# Nanobody substitutions at the RsfS interface

A tryptophan on a β-strand marks this site on the ribosomal silencing factor RsfS from Bacillota, among hydrophobic and charged side chains.

Target sequence: MDAGRVAQLAAQAVLEKKGIDPVILDLQGITLIADYFVIASGTSTVQVQAIAGRVEEILDAAGVELLHREGLEAARWVLLDYGAVVVHIFLEEERRFYDLERLWGDARRVAIESP

Starting nanobody: QVQLVETGGGLVQPGGSLRLSCTASGFSFSLMAMNWVRQAPGKGLEWLSGINGLNGNTYYADSVKGRFTISRDNAKNTLYLQMNSLQPDDTAVYFCAKPAYPGFDPYEDLRGIGYWGQGTQVTVSS

A model of the two together, with the target as the first chain:
């Protein structure tokens, strides 16, 4: 499946669980780490876990393999590594502290498609 | 399966230098913060240094600041610790450590460490 489509599905899963301010960053041509980051936040550790769980459900159903998952238990920063797409679900405070959006400020922001 | 393999330890005279290496596999090394910790004989774990994966920011315990330098090579999945001006109280087993979540907080890293390697012995003898 195209990496841009994977990023869209992940972002839509975030919205289903009322994730806050999801963004898709296009990292192609900027770094070899991934093609896209999807970044969003939740207001509680329970919501962060629910958002991450929904992303996994949607992408698994679409046949997209999760390579690695980090941070789900504490749910301060959950990382879902799908290879070309990496999904970051933060508590709001942690999102502001690590500030990946500033670190990758030169990346194009991709509009999230409506379902 | 997470694997961390430390190498580069050995016997060194006071004032000497060593460079430790840690090769990593089984996780997204370039996305994760990484740490060095040590355990002196009969002591608990002591956090020494950390490095963020994405921004590369480095952090040091006061006991090693100015003497030790952490670095990483993401292409080789390898973490390094350059240790200079070694003293006898630096004698310990040194571990490369991966946190349980991607972030790094120097004041909380011992509680957040999820995996360690087998360690490499550093002995500083007069």
């Amino acid at each position: 499946m195209d990496a841009g489509r994977v990023a869209q599905l992940a972002a839509q899963a975030v919205l289903e669980k009322k994730g806050i301010d999801p963004v898709i960053l296009d990292l192609q041509g900027i770094t070899l780490i991934a093609d896209y980051f999807v970044i969003a936040s939740g207001t509680s550790t329970v919501q962060v876990q629910a958002i991450a769980g929904r992303v996994e459900e949607i992408l698994d159903a679409a046949g997209v393999e999760l390579l690695h998952r980090e941070g789900l238990e504490a749910a301060r920063w959950v990382l879902l590594d799908y290879g070309a797409v990496v999904v970051h679900i933060f508590l709001e405070e942690e999102r502001r502290f690590y500030d990946l959006e500033r670190l990758w400020g030169d990346a194009r922001r991709v509009a999230i498609e409506s379902p | 399966q997470v694997q961390l393999v430390e190498t580069g330890g050995g016997l060194v005279q006071p004032g000497g230098s060593l460079r430790l290496s840690c090769t990593a596999s089984g996780f997204s090394f370039s996305l994760m913060a990484m740490n060095w910790v040590r355990q002196a004989p009969g002591k608990g774990l002591e956090w020494l240094s950390g490095i963020n994966g994405l921004n590369g920011n480095t952090y040091y315990a006061d006991s090693v600041k100015g003497r030790f330098t952490i670095s990483r090579d993401n292409a080789k999945n390898t973490l390094y610790l350059q240790m200079n001006s070694l003293q006898p109280d630096d004698t310990a087993v040194y571990f490369c450590a991966k946190p349980a979540y991607p972030g790094f907080d120097p004041y909380e890293d011992l509680r957040g460490i999820g995996y360690w390697g087998q360690g490499t012995q550093v002995t500083v003898s007069s």

All structures and binding effects reported here are computed, not measured. Numbering is sequential along each chain, without an antibody scheme.

Initially, binder Leu54 and Pro102 lie against that tryptophan, Trp77, while binder Lys98 and Glu108 form salt bridges with target Glu70 and Arg76, respectively. Each candidate is made from and compared with the reference, the best binder so far.

## 1. Pro99Ser/Phe104Tyr/Arg111Ser

With Pro99Ser/Phe104Tyr/Arg111Ser, binding would probably be compromised. Of these CDR3 residues, only Phe104 has a steady contact, a backbone hydrogen bond to target Tyr98. The candidate cannot be placed reliably, possibly because losing proline loosens the loop.

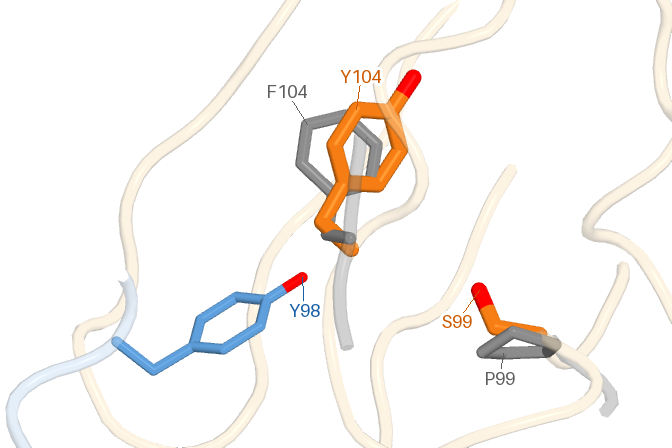
Phe104Tyr and Pro99Ser with target Tyr98, old side chains in gray, new in orange and target residues in blue. These views use one predicted model apiece and draw its polar contacts as dashes; a bond that most other predictions lack is treated as absent in the text.

## 2. Leu54Met/Pro102Leu/Glu108Tyr

One would expect Leu54Met/Pro102Leu/Glu108Tyr to bind far more weakly than the reference. It alters the residues resting on target Trp77 and removes the charge paired with target Arg76. Either change could matter, but the new geometry is uncertain.

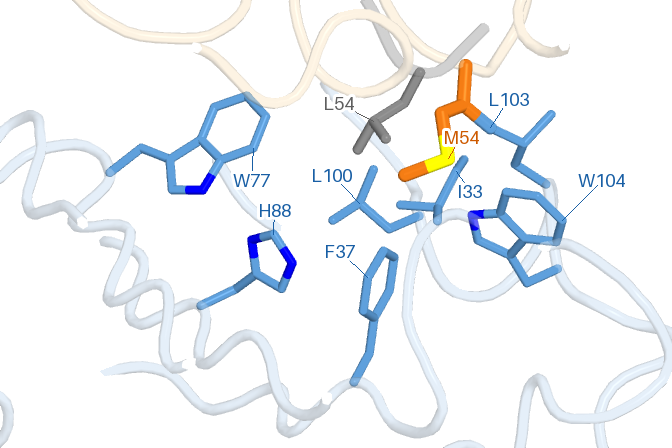
Leu54Met among target residues including Phe37, Trp77 and Leu100.

## 3. Ala100Leu/Pro102Leu

Ala100Leu/Pro102Leu seems to diminish predicted affinity sharply. In the reference, binder Ala100 shares a backbone hydrogen bond with target Gly71, and binder Pro102 fits against target Glu70, Trp77 and Leu79. No dependable complex emerges, suggesting that leucines crowd or reshape this stretch.

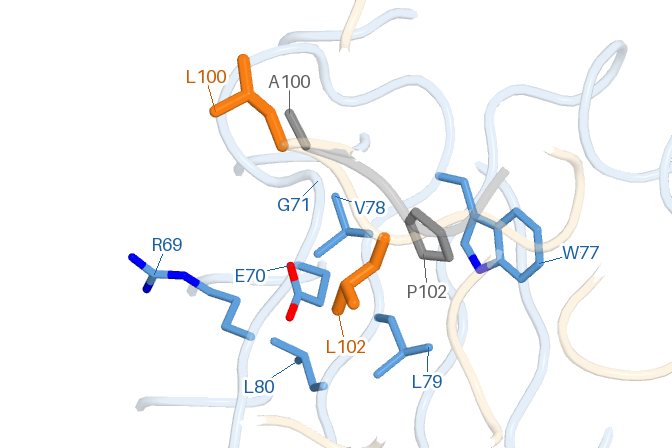
Pro102Leu and Ala100Leu, laid onto the earlier pose, near target Glu70, Gly71, Trp77 and Leu79.

## 4. Asn52Phe/Phe104Tyr

Asn52Phe/Phe104Tyr is predicted to make the nanobody bind better. In CDR2, Phe52 reaches target Tyr98, where Asn52 had no steady partner, and binder Tyr104 keeps the backbone bond to that tyrosine. Binder Tyr101 also gains contact with target Arg76. Added aromatic packing plausibly helps, though neither substitution is isolated. This candidate becomes the reference.

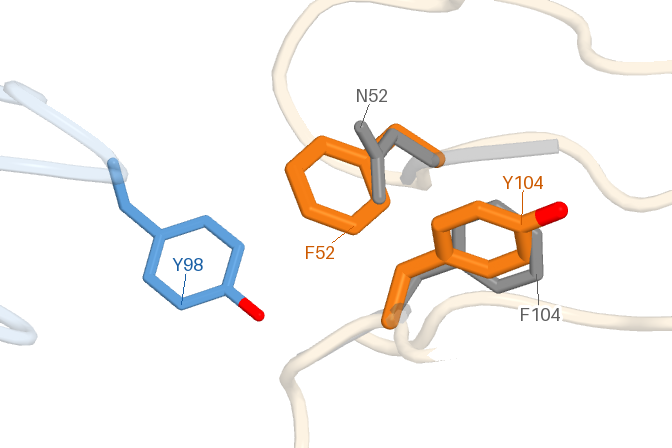
Phe104Tyr and Asn52Phe beside target Tyr98.

## 5. Gly26Thr/Lys98Tyr

For Gly26Thr/Lys98Tyr, computed affinity is greatly decreased relative to the reference. Binder Gly26 bonds through its backbone to target His68, and binder Lys98 pairs with target Glu70. The new arrangement is unresolved, but a neutral tyrosine cannot preserve that salt bridge.

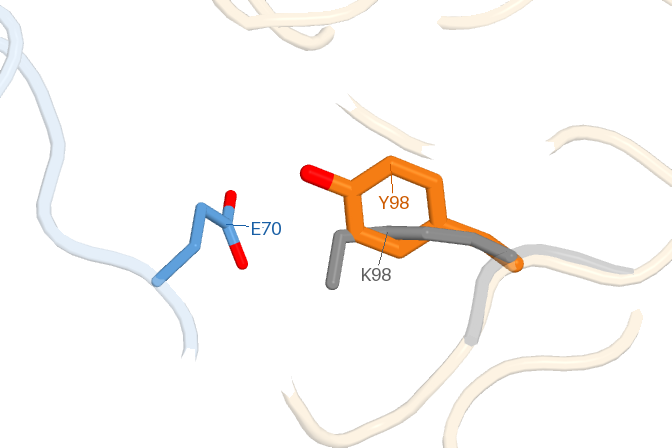
Lys98Tyr, laid onto the earlier pose, with target Glu70.

## 6. Phe27Asn/Leu54Phe/Tyr101Thr

If Phe27Asn/Leu54Phe/Tyr101Thr were made, binding would probably be severely compromised. Binder Phe27 only grazes the target, but Leu54 meets target Trp77 and Leu100, and binder Tyr101 hydrogen-bonds to target Arg76 and Tyr98. Threonine may be too short to replace it, although no reliable structure confirms this.

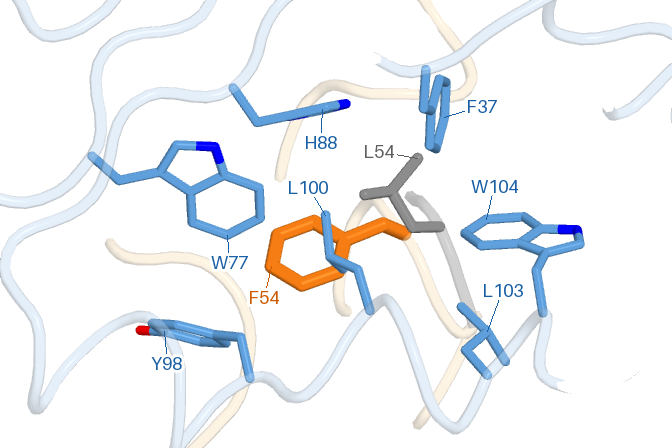
Leu54Phe, laid onto the earlier pose, near target Phe37, Trp77 and Leu100.

## 7. Leu31Ile/Lys98Arg/Gly103Phe

One would expect much weaker binding from Leu31Ile/Lys98Arg/Gly103Phe. Binder Leu31 nestles against target Ile33, Leu79, Asp81 and Val86, while binder Gly103 skims target Trp77 and Tyr98. Arginine retains the charge facing target Glu70, yet the candidate finds no clear orientation. Altered shape, or bulk in place of glycine, may be responsible.

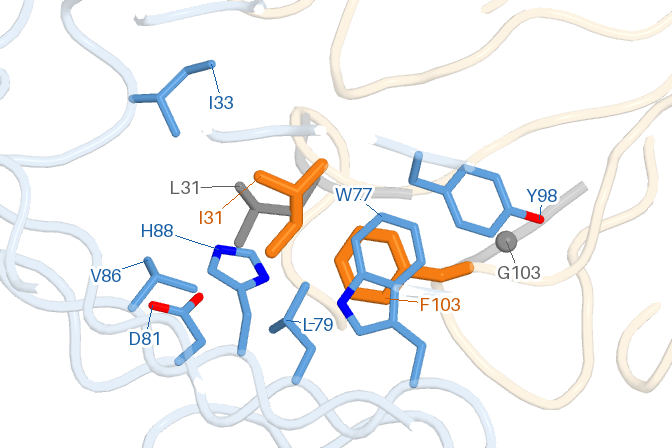
Gly103Phe and Leu31Ile, laid onto the earlier pose, near target Ile33, Trp77, Leu79 and Tyr98.

## 8. Ser28Asp/Leu54Phe/Glu108Asp

Ser28Asp/Leu54Phe/Glu108Asp appears to reduce modelled affinity greatly, leaving the binding mode uncertain. In CDR1, Ser28 hydrogen-bonds to target Asp81, which would plausibly repel an aspartate. The candidate also enlarges binder Leu54 and shortens binder Glu108, which in this reference only brushes target Arg76.

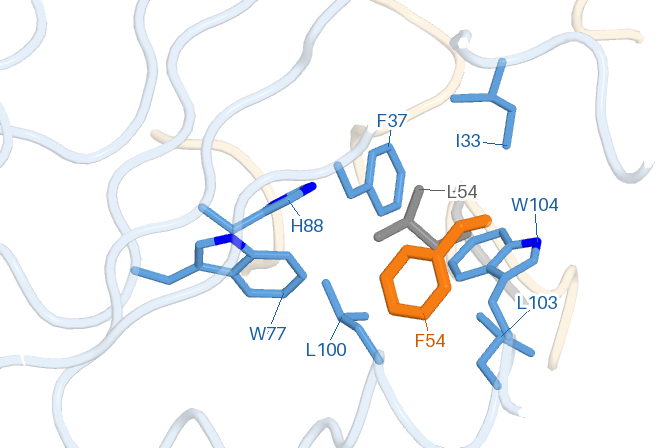
Leu54Phe, laid onto the earlier pose, near target Ile33, Phe37, Trp77 and Leu100.

## 9. Phe27Gln/Leu31Ile/Asn55Trp

Phe27Gln/Leu31Ile/Asn55Trp is predicted to make binding far worse, with no trustworthy placement. Binder Phe27 has only marginal contact with target His68 and Glu70. A β-branched isoleucine may fit the niche of binder Leu31 poorly, and tryptophan may be oversized where binder Asn55 meets target Leu103.

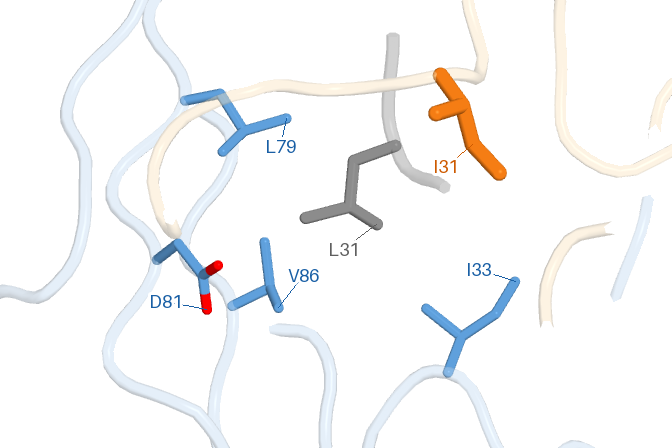
Leu31Ile, laid onto the earlier pose, with target Ile33, Leu79, Asp81 and Val86.

## 10. Phe52Asn/Gly53Pro/Tyr104Phe

For Phe52Asn/Gly53Pro/Tyr104Phe, predicted affinity falls below that of the reference. Binder position 52 loses its contact with target Tyr98, and the backbone bond from binder position 104 gives way to a faint touch. Binder Pro53 grazes target Ile33, and binder Ser28 gains packing against target His68 and Asp81, apparently without compensating.

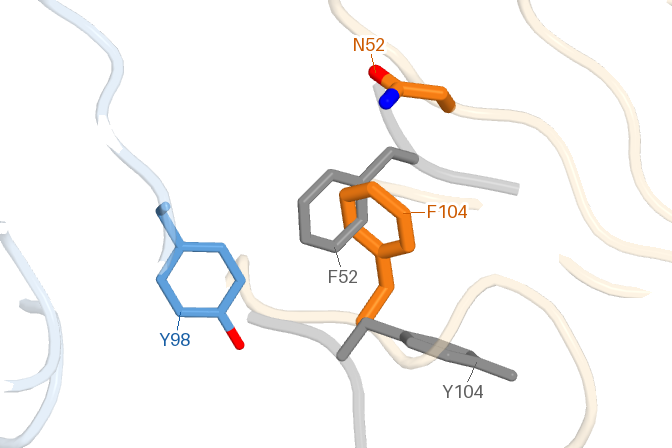
Tyr104Phe and Phe52Asn beside target Tyr98.

## 11. Ser28Asp/Phe52Leu/Asn55Val

With Ser28Asp/Phe52Leu/Asn55Val, binding would probably suffer greatly. An acid again replaces the serine bonded to target Asp81, while the side chains meeting target Tyr98 and Leu103 become aliphatic. Repulsion and lost ring contact are plausible causes, but the complex is poorly defined.

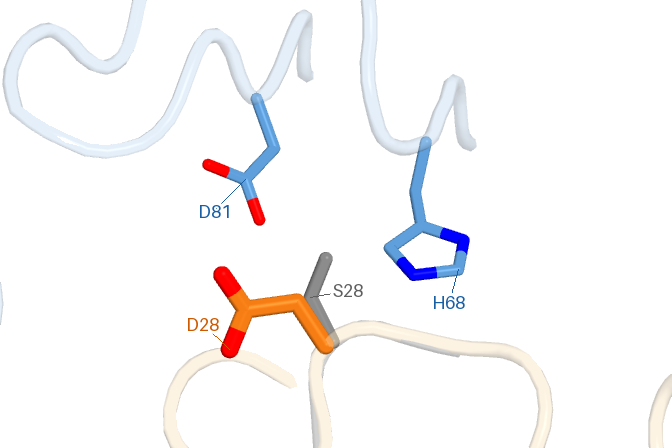
Ser28Asp, laid onto the earlier pose, with target His68 and Asp81.

## 12. Ser28Phe/Met32His/Asn55Leu

One would expect Ser28Phe/Met32His/Asn55Leu to bind far less tightly. Phenylalanine has no hydroxyl to offer target Asp81, and the other substitutions alter residues resting on target Glu70 and Leu103. The candidate's position is uncertain, and these effects cannot be separated.

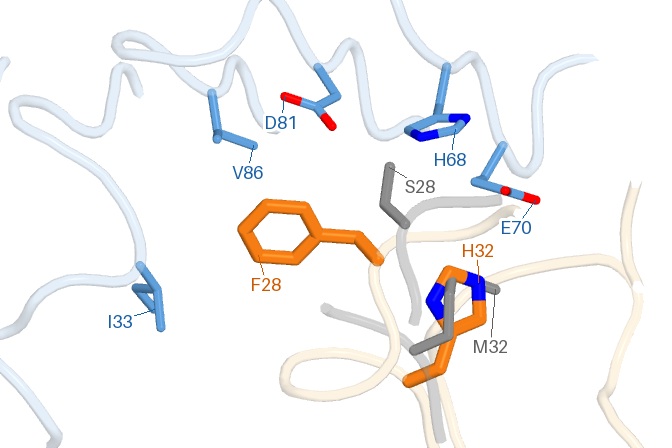
Ser28Phe and Met32His near target His68, Glu70 and Asp81.

## 13. Gly53Ala/Leu54Tyr/Gly112Asp

Gly53Ala/Leu54Tyr/Gly112Asp seems to enhance predicted affinity. Binder Tyr54 keeps leucine's contacts with target Trp77 and Leu100 and adds target Phe37, His88 and Trp104. Binder Ala53 makes no steady contact, and Asp112 just reaches target Arg76.

Fuller occupation of this aromatic pocket is a likely contributor. However, both Leu54Phe candidates fare badly, so the hydroxyl or the accompanying substitutions may matter. This candidate becomes the reference.

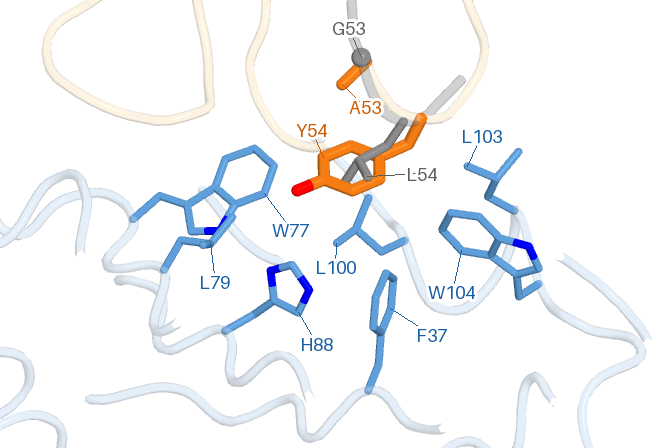
Leu54Tyr and Gly53Ala near target Phe37, Trp77, His88, Leu100 and Trp104.

## 14. Tyr54Ile/Tyr101Phe

Tyr54Ile/Tyr101Phe is predicted to make the nanobody bind worse. Binder Ile54 touches target Phe37, Leu100, Leu103 and Trp104 but loses Trp77 and His88. Binder Phe101, lacking a hydroxyl, gives up the hydrogen bonds to target Arg76 and Tyr98 and makes only light contacts. Both losses may contribute.

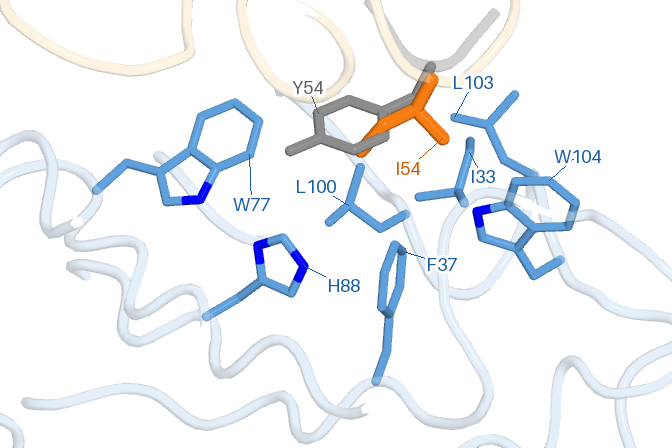
Tyr54Ile near target Phe37, Trp77, His88, Leu100 and Trp104.

## 15. Ser28Tyr/Asp112Phe

For Ser28Tyr/Asp112Phe, computed affinity is far below that of the reference, with no settled binding mode. Tyrosine may be too large to reproduce serine's bond to target Asp81, and phenylalanine removes a negative charge near target Arg76.

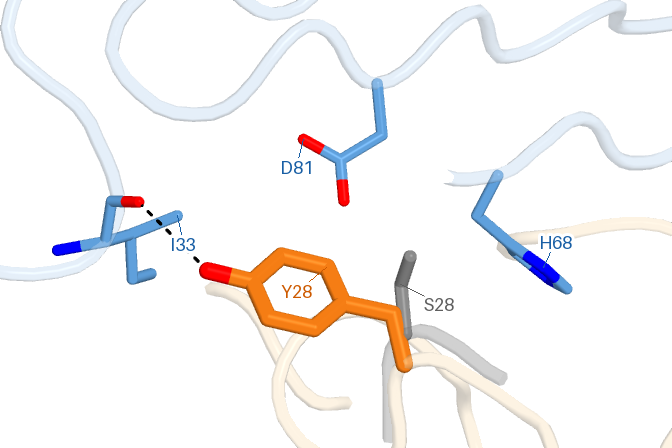
Ser28Tyr with target Ile33, His68 and Asp81.

## 16. Ala100Asn/Tyr107Asp/Asp109Thr

If Ala100Asn/Tyr107Asp/Asp109Thr were made, binding would probably be improved. In the reference, binder Ala100 only skims target Glu70 and Gly71, whereas Asn100 restores the starting design's backbone hydrogen bond to that glycine. Binder positions 107 and 109 have no steady contact before or after, so any contribution from them is unexplained. All three substitutions are kept.

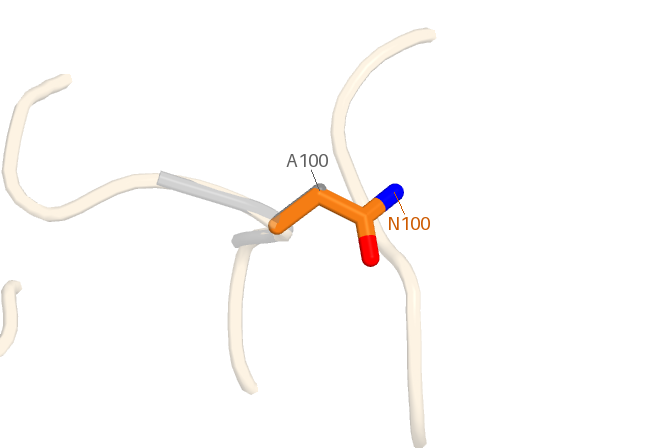
Ala100Asn, with no target residue close enough to be drawn.

## The final design

Candidate 16 is the best overall and is predicted to bind far better than the start, with a confidently modelled interface. It carries Asn52Phe/Gly53Ala/Leu54Tyr/Ala100Asn/Phe104Tyr/Tyr107Asp/Asp109Thr/Gly112Asp.

Final sequence: QVQLVETGGGLVQPGGSLRLSCTASGFSFSLMAMNWVRQAPGKGLEWLSGIFAYNGNTYYADSVKGRFTISRDNAKNTLYLQMNSLQPDDTAVYFCAKPNYPGYDPDETLRDIGYWGQGTQVTVSS

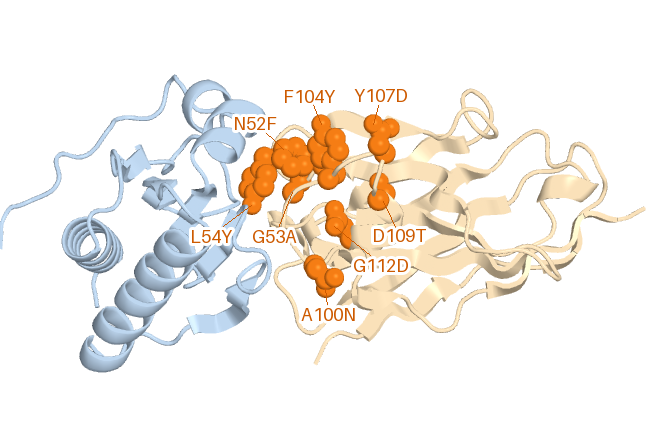
The final complex, with the target pale blue, the binder pale orange and side chains that differ from the start as orange spheres.

## What RsfS wants from a binder

The predictions favor aromatic side chains around target Trp77 and Tyr98. Binder Phe52 lies against both, Tyr54 occupies the neighboring pocket, and Tyr101 supplies a ring with a hydrogen-bonding hydroxyl. They also favor a CDR3 whose backbone bonds to target Gly71 and Tyr98, here through binder Asn100 and Tyr104.

The favored designs keep a small hydroxyl at binder Ser28 for target Asp81 and a positive charge at binder Lys98 for target Glu70, along with the packing of binder Leu31, Met32, Asn55 and Pro102.

On the binder, the predictions argue against acidic or aromatic residues at 28, isoleucine at 31, leucine at 102, hydrophobic replacements at 55, and replacing Lys98 or Tyr101. Because every candidate combines substitutions, these preferences for individual positions remain inferences.